Client: The target is a cystatin domain-containing protein from Coffea, possibly just one domain of it. The site combines hydrophobic loops with neighbouring parts of strands and helices, and the design is a 72-residue minibinder.

Target: MAAVVANPHINISEITANMKAEGVQSPEIEAIVKALSDDTIWNTIEGFKGKDMSTQEKMINNMVAGGHLPQVGVPLPTPVNPTDPHVISVAKFAVAKYNDKHGTKLVFNRVNGGLQWKIVIGTLYILVLATQDSKGTYTDYAVVFETFLGQKYLFWYKH

Starting binder: GPEKEVERIRKQKKNWIEFTFQGNKVVHYVEEGTKKLLIFVLKNGKWTKKEQDLTDEEVENRKADFEELQKQ

Here is the predicted structure of the unmutated complex.
């Protein structure tokens, strides 16, 4: 593989602090942080584009077999369906929160791919997004936590 | 009512967890045979109930999660 998708340089400290603030339990935090610290997770998500869901699930299984995802302690992540209206609503929430915080006018185009961790107190979404503004088009990265009550929090966003 | 259901659930050996979320006591219970997650939240001394449908995989994942978290 001659070209590698750029690592978004995820802020693990920020995501960890946010997970703790929302009450995510230590074993879940440890497993998620370990996975997010591995560049393979982001390369895998970038590779989801244009692939059907069964292929994406096989790619996740390959990550488990390769030792990139833990097999015990917490559920494995599963690929999101990029056209699922709920996933789209999560992505739009992320773009809107980023815009509000930074005074930008990014327009959400689509979800390129992502993962979801369904844990006891909610779902952690790891999304790769296509956005645009008057200056061009972009690949953005978002981590959103949705509680079991439907509350959403933007844990991290990179534009 | 929901209070009686919580009392019965707390007597079960597995498939449930109790925790505090946003200052409220919460009980999650996986109801075998129905593939439902039962969610109880105690607010102002009263339990309220919600349900979520689960896939077979989600049932097994939630049961494993509850067991693992109870070891803490």
């Amino acid at each position: 593989m001659a070209a590698v998708v750029a690592n978004p340089h995820i802020n693990i400290s920020e995501i960890t602090a946010n997970m703790k603030a929302e009450g995510v339990q230590s074993p879940e935090i440890e497993a998620i942080v370990k996975a997010l610290s591995d560049d393979t997770i982001w390369n895998t998500i970038e590779g989801f584009k244009g692939k059907d869901m069964s292929t994406q699930e096989k790619m996740i299984n390959n990550m488990v077999a390769g030792g990139h995802l833990p097999q015990v302690g917490v559920p494995l992540p599963t690929p999101v369906n990029p056209t699922d209206p709920h996933v789209i609503s999560v992505a739009k929430f992320a773009v809107a929160k980023y815009n509000d915080k930074h005074g930008t006018k990014l327009v959400f185009n689509r979800v390129n791919g992502g993962l979801q961790w369904k844990i006891v107190i909610g779902t952690l979404y790891i999304l790769v997004l296509a956005t645009q503004d008057s200056k061009g088009t972009y690949t953005d990265y978002a981590v959103v936590f949705e509680t079991f009550l439907g509350q959403k929090y933007l844990f991290w966003y990179k534009h | 009512g929901p209070e009686k259901e919580v009392e019965r659930i707390r007597k079960q050996k597995k498939n449930w967890i109790e925790f505090t979320f946003q200052g409220n006591k919460v009980v999650h219970y996986v109801e075998e045979g129905t593939k439902k997650l039962l969610i109880f939240v105690l607010k102002n001394g009263k339990w309220t109930k919600k349900e979520q449908d689960l896939t077979d995989e989600e049932v097994e994942n939630r049961k494993a999660d509850f067991e693992e978290l109870q070891k803490q």

Consultant: Every structure here is generated by a model, and every effect on binding is predicted from those structures, not measured. At the start, the binder's strands cover target Val120, Ile121 and Phe148, while its second helix runs past target Lys118, Pro75 and Glu28.

Client: What does the first round, E68I, do?

Consultant: Predicted affinity stays about level. In the binder's second helix, Glu68 only grazes target Gly73, and isoleucine does the same, so the added hydrophobicity finds no new partner. The starting design remains the current lead.

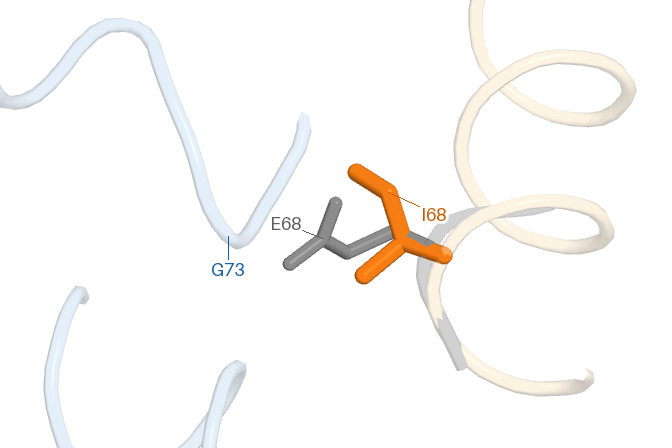
E68I beside target Gly73, with the old side chain gray, the new one orange and target residues blue. These views use one predicted model apiece and draw its polar contacts as dashes; the discussion ignores those that don't recur across predictions.

Client: What about R62M, in the same helix?

Consultant: Predicted binding is improved. Arg62 hardly reaches target Ile119, whereas Met62 lies against target Lys118. Methionine probably suits the lysine's hydrocarbon stem without bringing another positive charge close. Binder His28 also gains a hydrogen bond to the backbone of target Val120, and binder Glu58 settles against Lys118, although the two chains' Glu57 residues now approach each other. This becomes the current lead.

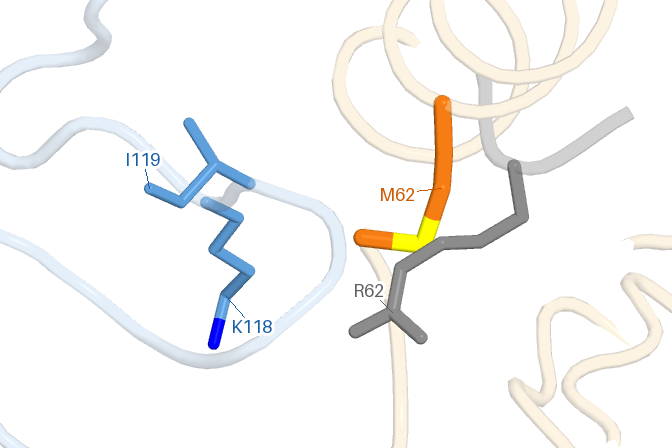
R62M with target Lys118 and Ile119.

Client: And F19M, F21L, Q22Y and H28R together?

Consultant: That variant is far less likely to bind, by the model. In the current lead, binder Phe19, Phe21 and His28 cover the target loops around Val120 and Phe148, and binder Gln22 hydrogen-bonds to target Gln151. The variant cannot be placed reliably. Losing those rings may matter, but no single replacement can be blamed.

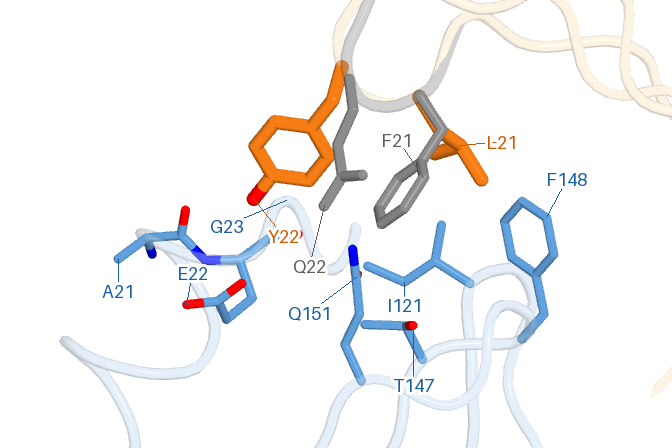
F21L and Q22Y laid onto the earlier pose, near target Ile121, Phe148 and Gln151.

Client: How do F19I, N24Q, V26F and E68I fare?

Consultant: Predicted affinity rises, and all four join the current lead. On the second strand, Phe26 reaches target Leu149 as well as Phe148, which valine already touches. Ile19 keeps target Val120 and Phe148 but gives up Ile121, and Ile68 extends from target Gly73 to Val74 and Pro75. Position 24 has no lasting contact either way.

Binder Met62 also spreads onto target Ile119 and Val120, while binder His28 loses its hydrogen bond. Broader hydrophobic coverage plausibly helps, but the credit belongs to the group.

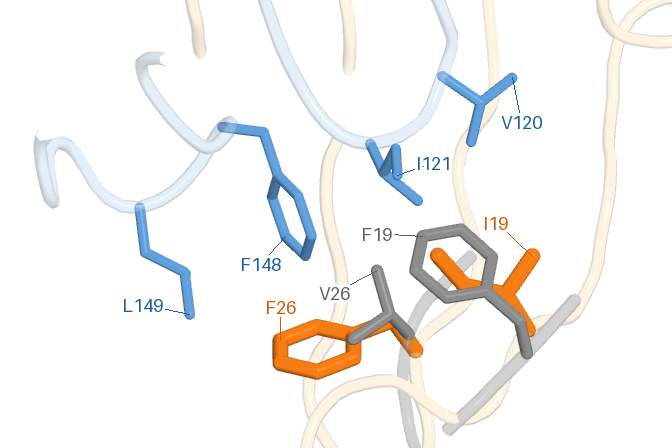
F19I and V26F with target Val120, Ile121, Phe148 and Leu149.

Client: What comes of G1D, T34S, N61I and F66M?

Consultant: The model makes this design more likely to bind. Asn61 touches target Pro75 and hydrogen-bonds to the Leu76 backbone; Ile61 instead rests on target Lys118. Met66 has less contact with target Val120 than Phe66 does, and loop positions 1 and 34 have no regular partner before or after. Nonpolar packing around the lysine may outweigh the losses, though nothing isolates it. The current lead takes all four replacements.

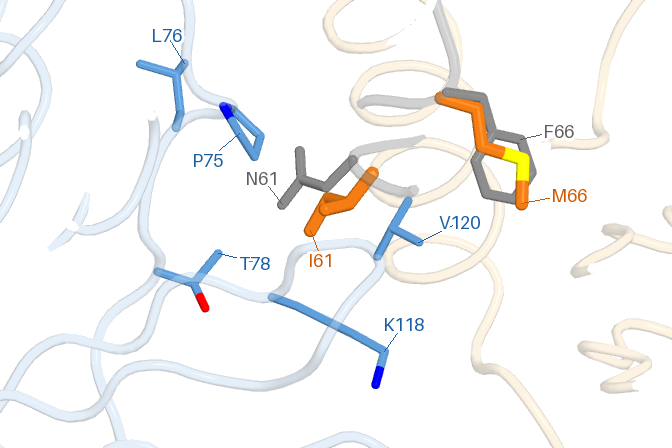
N61I and F66M with target Pro75, Leu76, Lys118 and Val120.

Client: What happens with I17L, E57F, E58M and I68L?

Consultant: Predicted affinity falls sharply. In the current lead, binder Ile17 meets target Val120, Glu58 meets target Lys118, and Ile68 covers target Gly73 through Pro75. Replacing binder Glu57 might ease repulsion from target Glu57, but there is no dependable arrangement of the variant to show what happens.

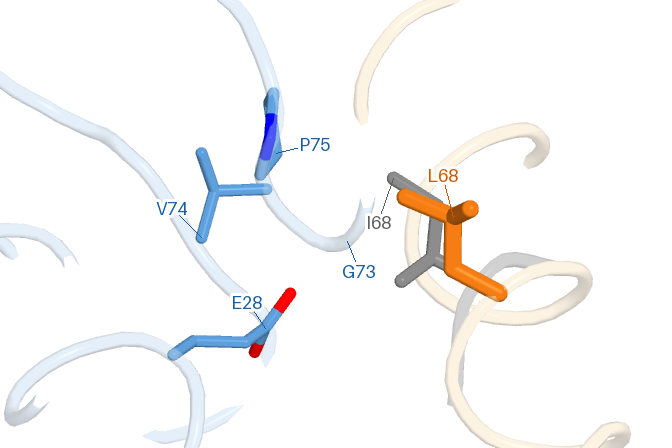
I68L with target Glu28, Gly73, Val74 and Pro75.

Client: How about Q22Y, I61Y, M62I and L69Y?

Consultant: Predicted binding is greatly reduced. The current lead's Gln22 hydrogen-bonds to target Gln151, Tyr153 and the Glu22 backbone, while its Ile61, Met62 and Leu69 line target Lys118 through Val120. Tyrosines could disrupt that polar network or crowd the helix face, but the variant's placement is too uncertain to tell.

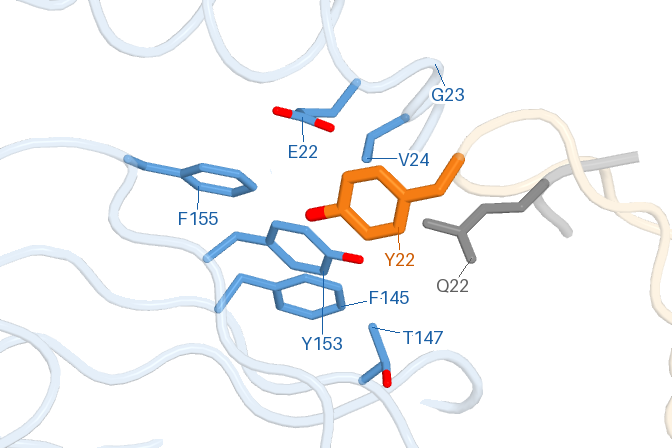
Q22Y with target Glu22, Gly23, Val24 and Tyr153.

Client: What does I39N do on the third strand?

Consultant: Predicted affinity falls. Ile39 sits against target Phe148, which asparagine scarcely reaches. Binder Ile19 also loses target Val120 and Phe148, and binder Phe21 loses target Leu149. A polar amide seems a poor substitute in this hydrophobic cluster, so Ile39 stays.

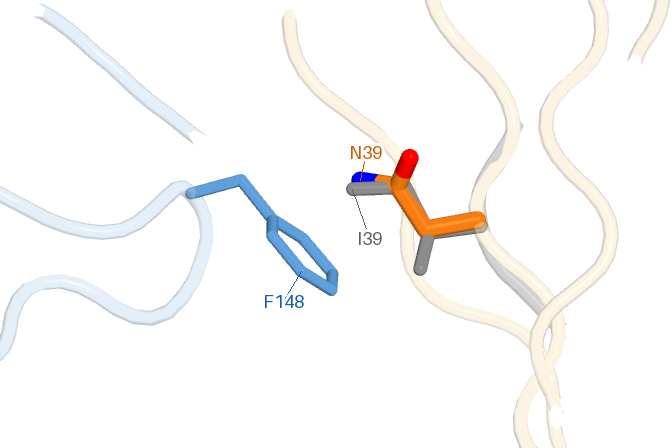
I39N with target Phe148.

Client: And the round with F21L, L54N, I68R and L69Y?

Consultant: By the model, binding is much less likely. Binder Phe21 normally spans target Val24, Ile121 and Thr147 through Leu149. Ile68 covers the target's Gly73 loop, Leu69 touches target Glu28 and Val120, and Leu54 only brushes target Lys118. Shrinking position 21 or charging position 68 could be costly, but the variant has no trustworthy pose from which to read new contacts.

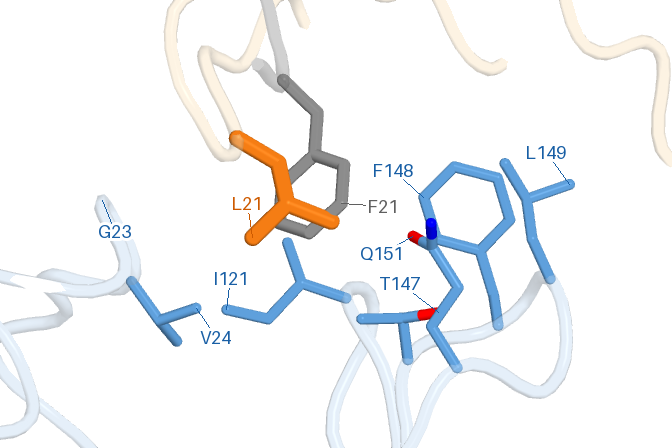
F21L with target Val24, Ile121, Thr147, Phe148 and Leu149.

Client: What about I17M alone?

Consultant: Predicted binding is reduced, and Ile17 stays. Both side chains reach from the first strand to target Val120, so the contacts do not explain the difference.

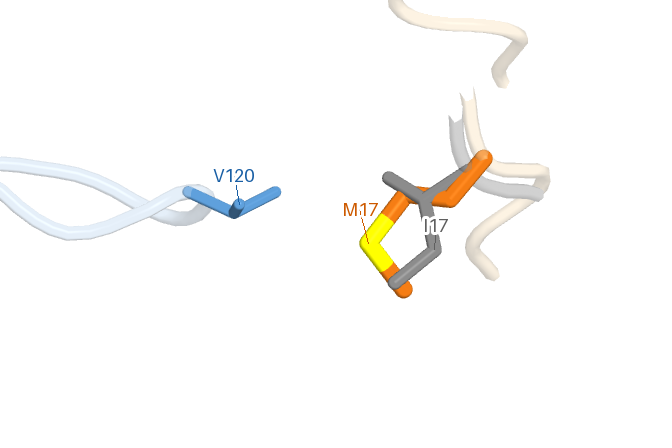
I17M with target Val120.

Client: Where do Q52E, E57Q, E58R and I68Y take the design?

Consultant: Predicted affinity falls a long way. Gln52 hydrogen-bonds to the backbone of target Phe148, and Glu52 does not, perhaps because its side chain lacks a donor. Tyr68 keeps target Gly73 but trades Val74 and Pro75 for Glu28. Arg58 still touches target Lys118, and Gln57 removes the like-charge pairing. The binder's first strand also loses contacts with target Val120 and Leu149, so several causes are possible.

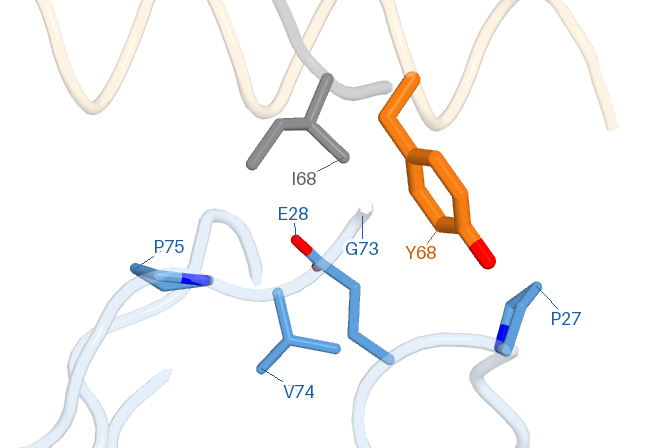
I68Y with target Glu28, Gly73, Val74 and Pro75.

Client: What is the effect of M62F?

Consultant: The design becomes far less likely to bind, by the model. Phe62 retains target Ile119 and Val120 but loses methionine's contact with Lys118. Binder Glu58 gains a salt bridge to that lysine, yet binder Ile17, Ile19 and Phe21 lose target Val120, Phe148 and Leu149, respectively. A rigid ring may shift the interface where flexible methionine fits.

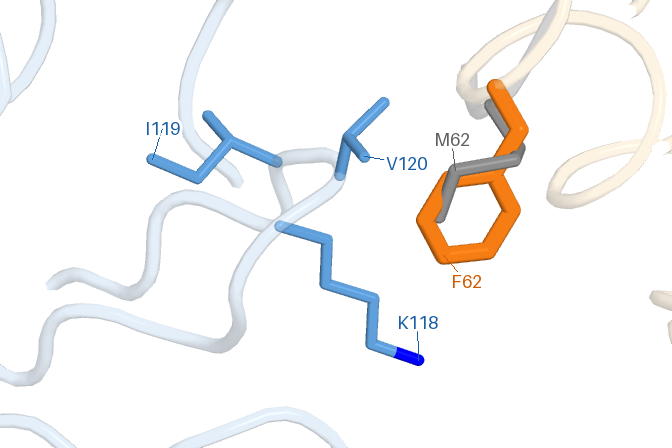
M62F with target Lys118, Ile119 and Val120.

Client: And F26V, H28M, M62F and D65Y as a set?

Consultant: Predicted binding is strongly reduced. Val26 loses target Leu149, while Met28 and Phe62 keep their predecessors' partners. Asp65 sits near the like charge of target Glu28; Tyr65 hydrogen-bonds to it, but gives up target Pro75, Ile119 and the bond to the Val120 backbone. Binder Ile19, Phe21 and Gln22 lose contacts too. M62F may contribute, given its effect alone.

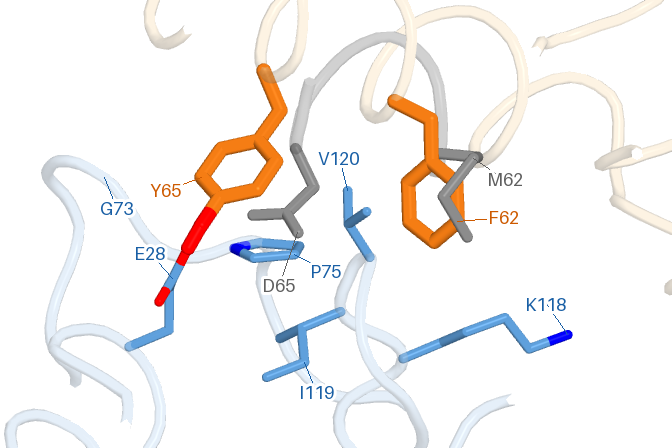
D65Y and M62F with target Glu28, Pro75 and Lys118 through Val120.

Client: What follows from F26I, E57T, D65L and Q72V?

Consultant: There is a large fall in predicted affinity. The set removes acidic side chains near target Glu57 and Glu28, but also Asp65's hydrogen bond to target Val120 and the Phe26 ring over target Phe148 and Leu149. Binder Gln72 has no stable contact to lose. With no convincing placement for the variant, the cause stays open.

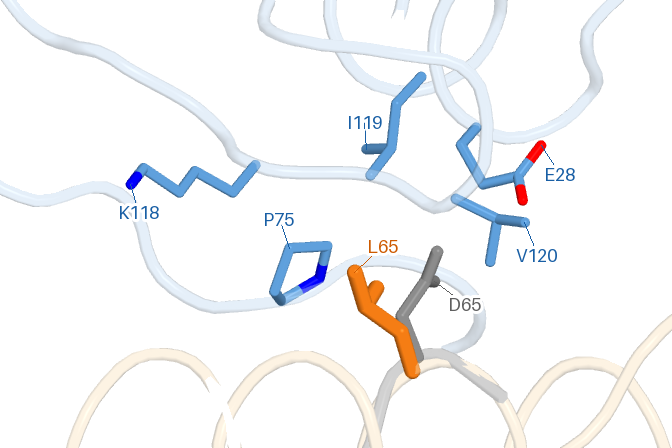
D65L with target Glu28, Pro75, Ile119 and Val120.

Client: How does E58L do by itself?

Consultant: Predicted affinity falls steeply. Leucine lies against target Lys118 as glutamate does, but binder Phe21 loses target Leu149 and binder Gln22 loses its bond to target Gln151. A negative charge near the lysine may matter, even though the current lead shows no salt bridge there.

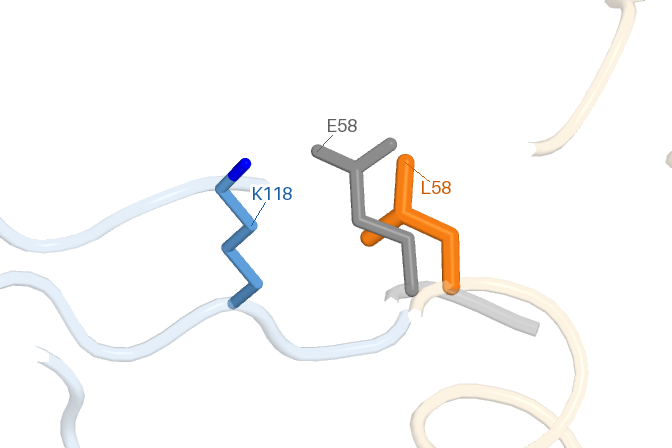
E58L with target Lys118.

Client: What about I19F, F26V, H28M and Y29K?

Consultant: Predicted binding is essentially unchanged, so the current lead stands. Phe19 adds target Ile121, Val26 drops target Leu149, and Met28 covers target Val120 and Phe148 as histidine does. Position 29 has no lasting contact, and binder Ile68 loses target Pro75. A ring at position 19 may offset the one removed at 26.

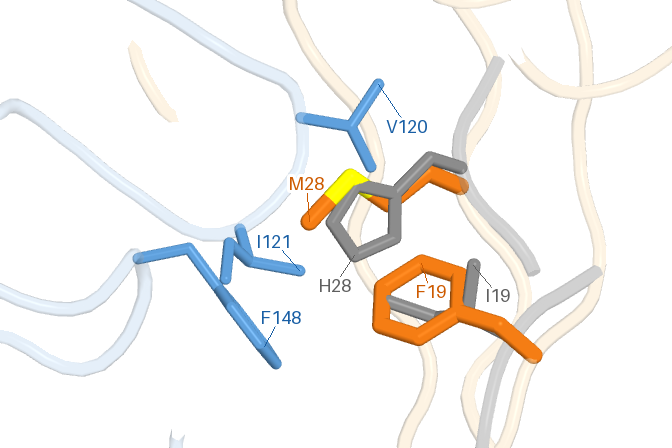
I19F and H28M with target Val120, Ile121 and Phe148.

Client: And F26V, H28M, M62Q and D65Y?

Consultant: The model finds this variant much less likely to bind. Gln62 exchanges methionine's packing along target Lys118 through Val120 for a hydrogen bond to the Lys118 backbone. Val26 loses target Leu149, and Met28 loses target Phe148. Tyr65 keeps the bond to target Val120 and adds one to Glu28, but binder Ile19 and Gln52 part from target Phe148. The new hydrogen bonds apparently cannot make up for the lost contacts.

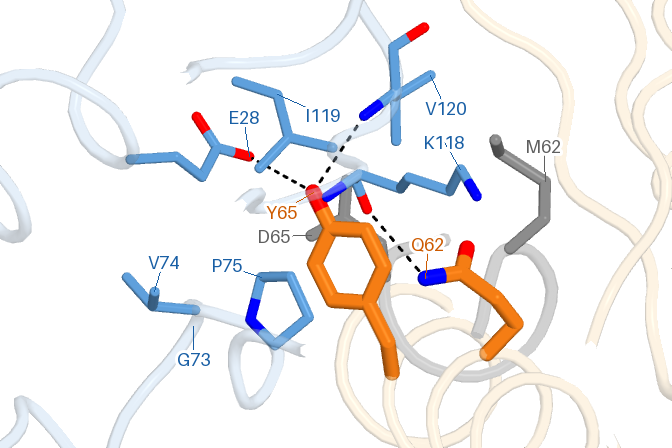
D65Y and M62Q with target Glu28, Val74, Pro75 and Lys118 through Val120.

Client: Which design comes out best overall?

Consultant: The lead from the fifth round, carrying G1D, F19I, N24Q, V26F, T34S, N61I, R62M, F66M and E68I. Its predicted binding is greatly improved over the start, and its interface is modelled with confidence.

Final binder: DPEKEVERIRKQKKNWIEITFQGQKFVHYVEEGSKKLLIFVLKNGKWTKKEQDLTDEEVEIMKADMEILQKQ

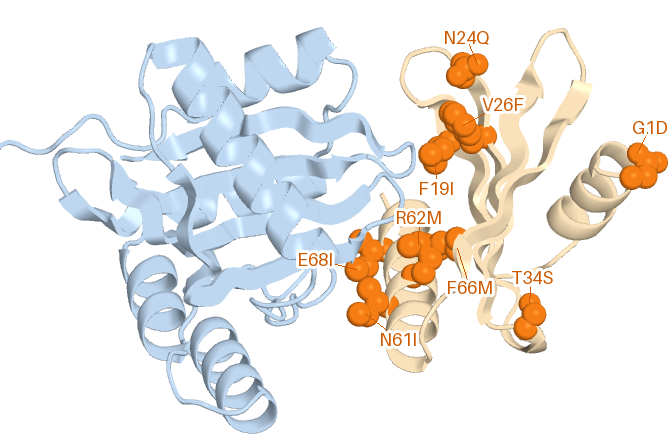
The final complex, with the target pale blue, the binder pale orange and side chains that differ from the start as orange spheres.

Client: So what does this target want from a binder?

Consultant: The predictions favor a hydrophobic sheet face over target Val120, Phe148 and Leu149, built from binder Ile17, Ile19, Phe21, Phe26 and Ile39, alongside His28. Positions 19, 26 and 28 allow some joint variation. At the edge, binder Gln22 and Gln52 supply hydrogen bonds, though neither is tested alone.

On the helix, they favor flexible, nonpolar Met62 along target Lys118 through Val120, with acidic Glu58 beside the lysine. Binder Ile61, Asp65, Ile68 and Leu69 complete that face, with less certain individual value.

The clearest things to avoid are phenylalanine at 62 and leucine at 58, followed by asparagine at 39 and methionine at 17. Sets that shrink Phe21, replace Asp65 or put tyrosines on the helix face also have much lower predicted affinity, though the blame within each set remains unresolved.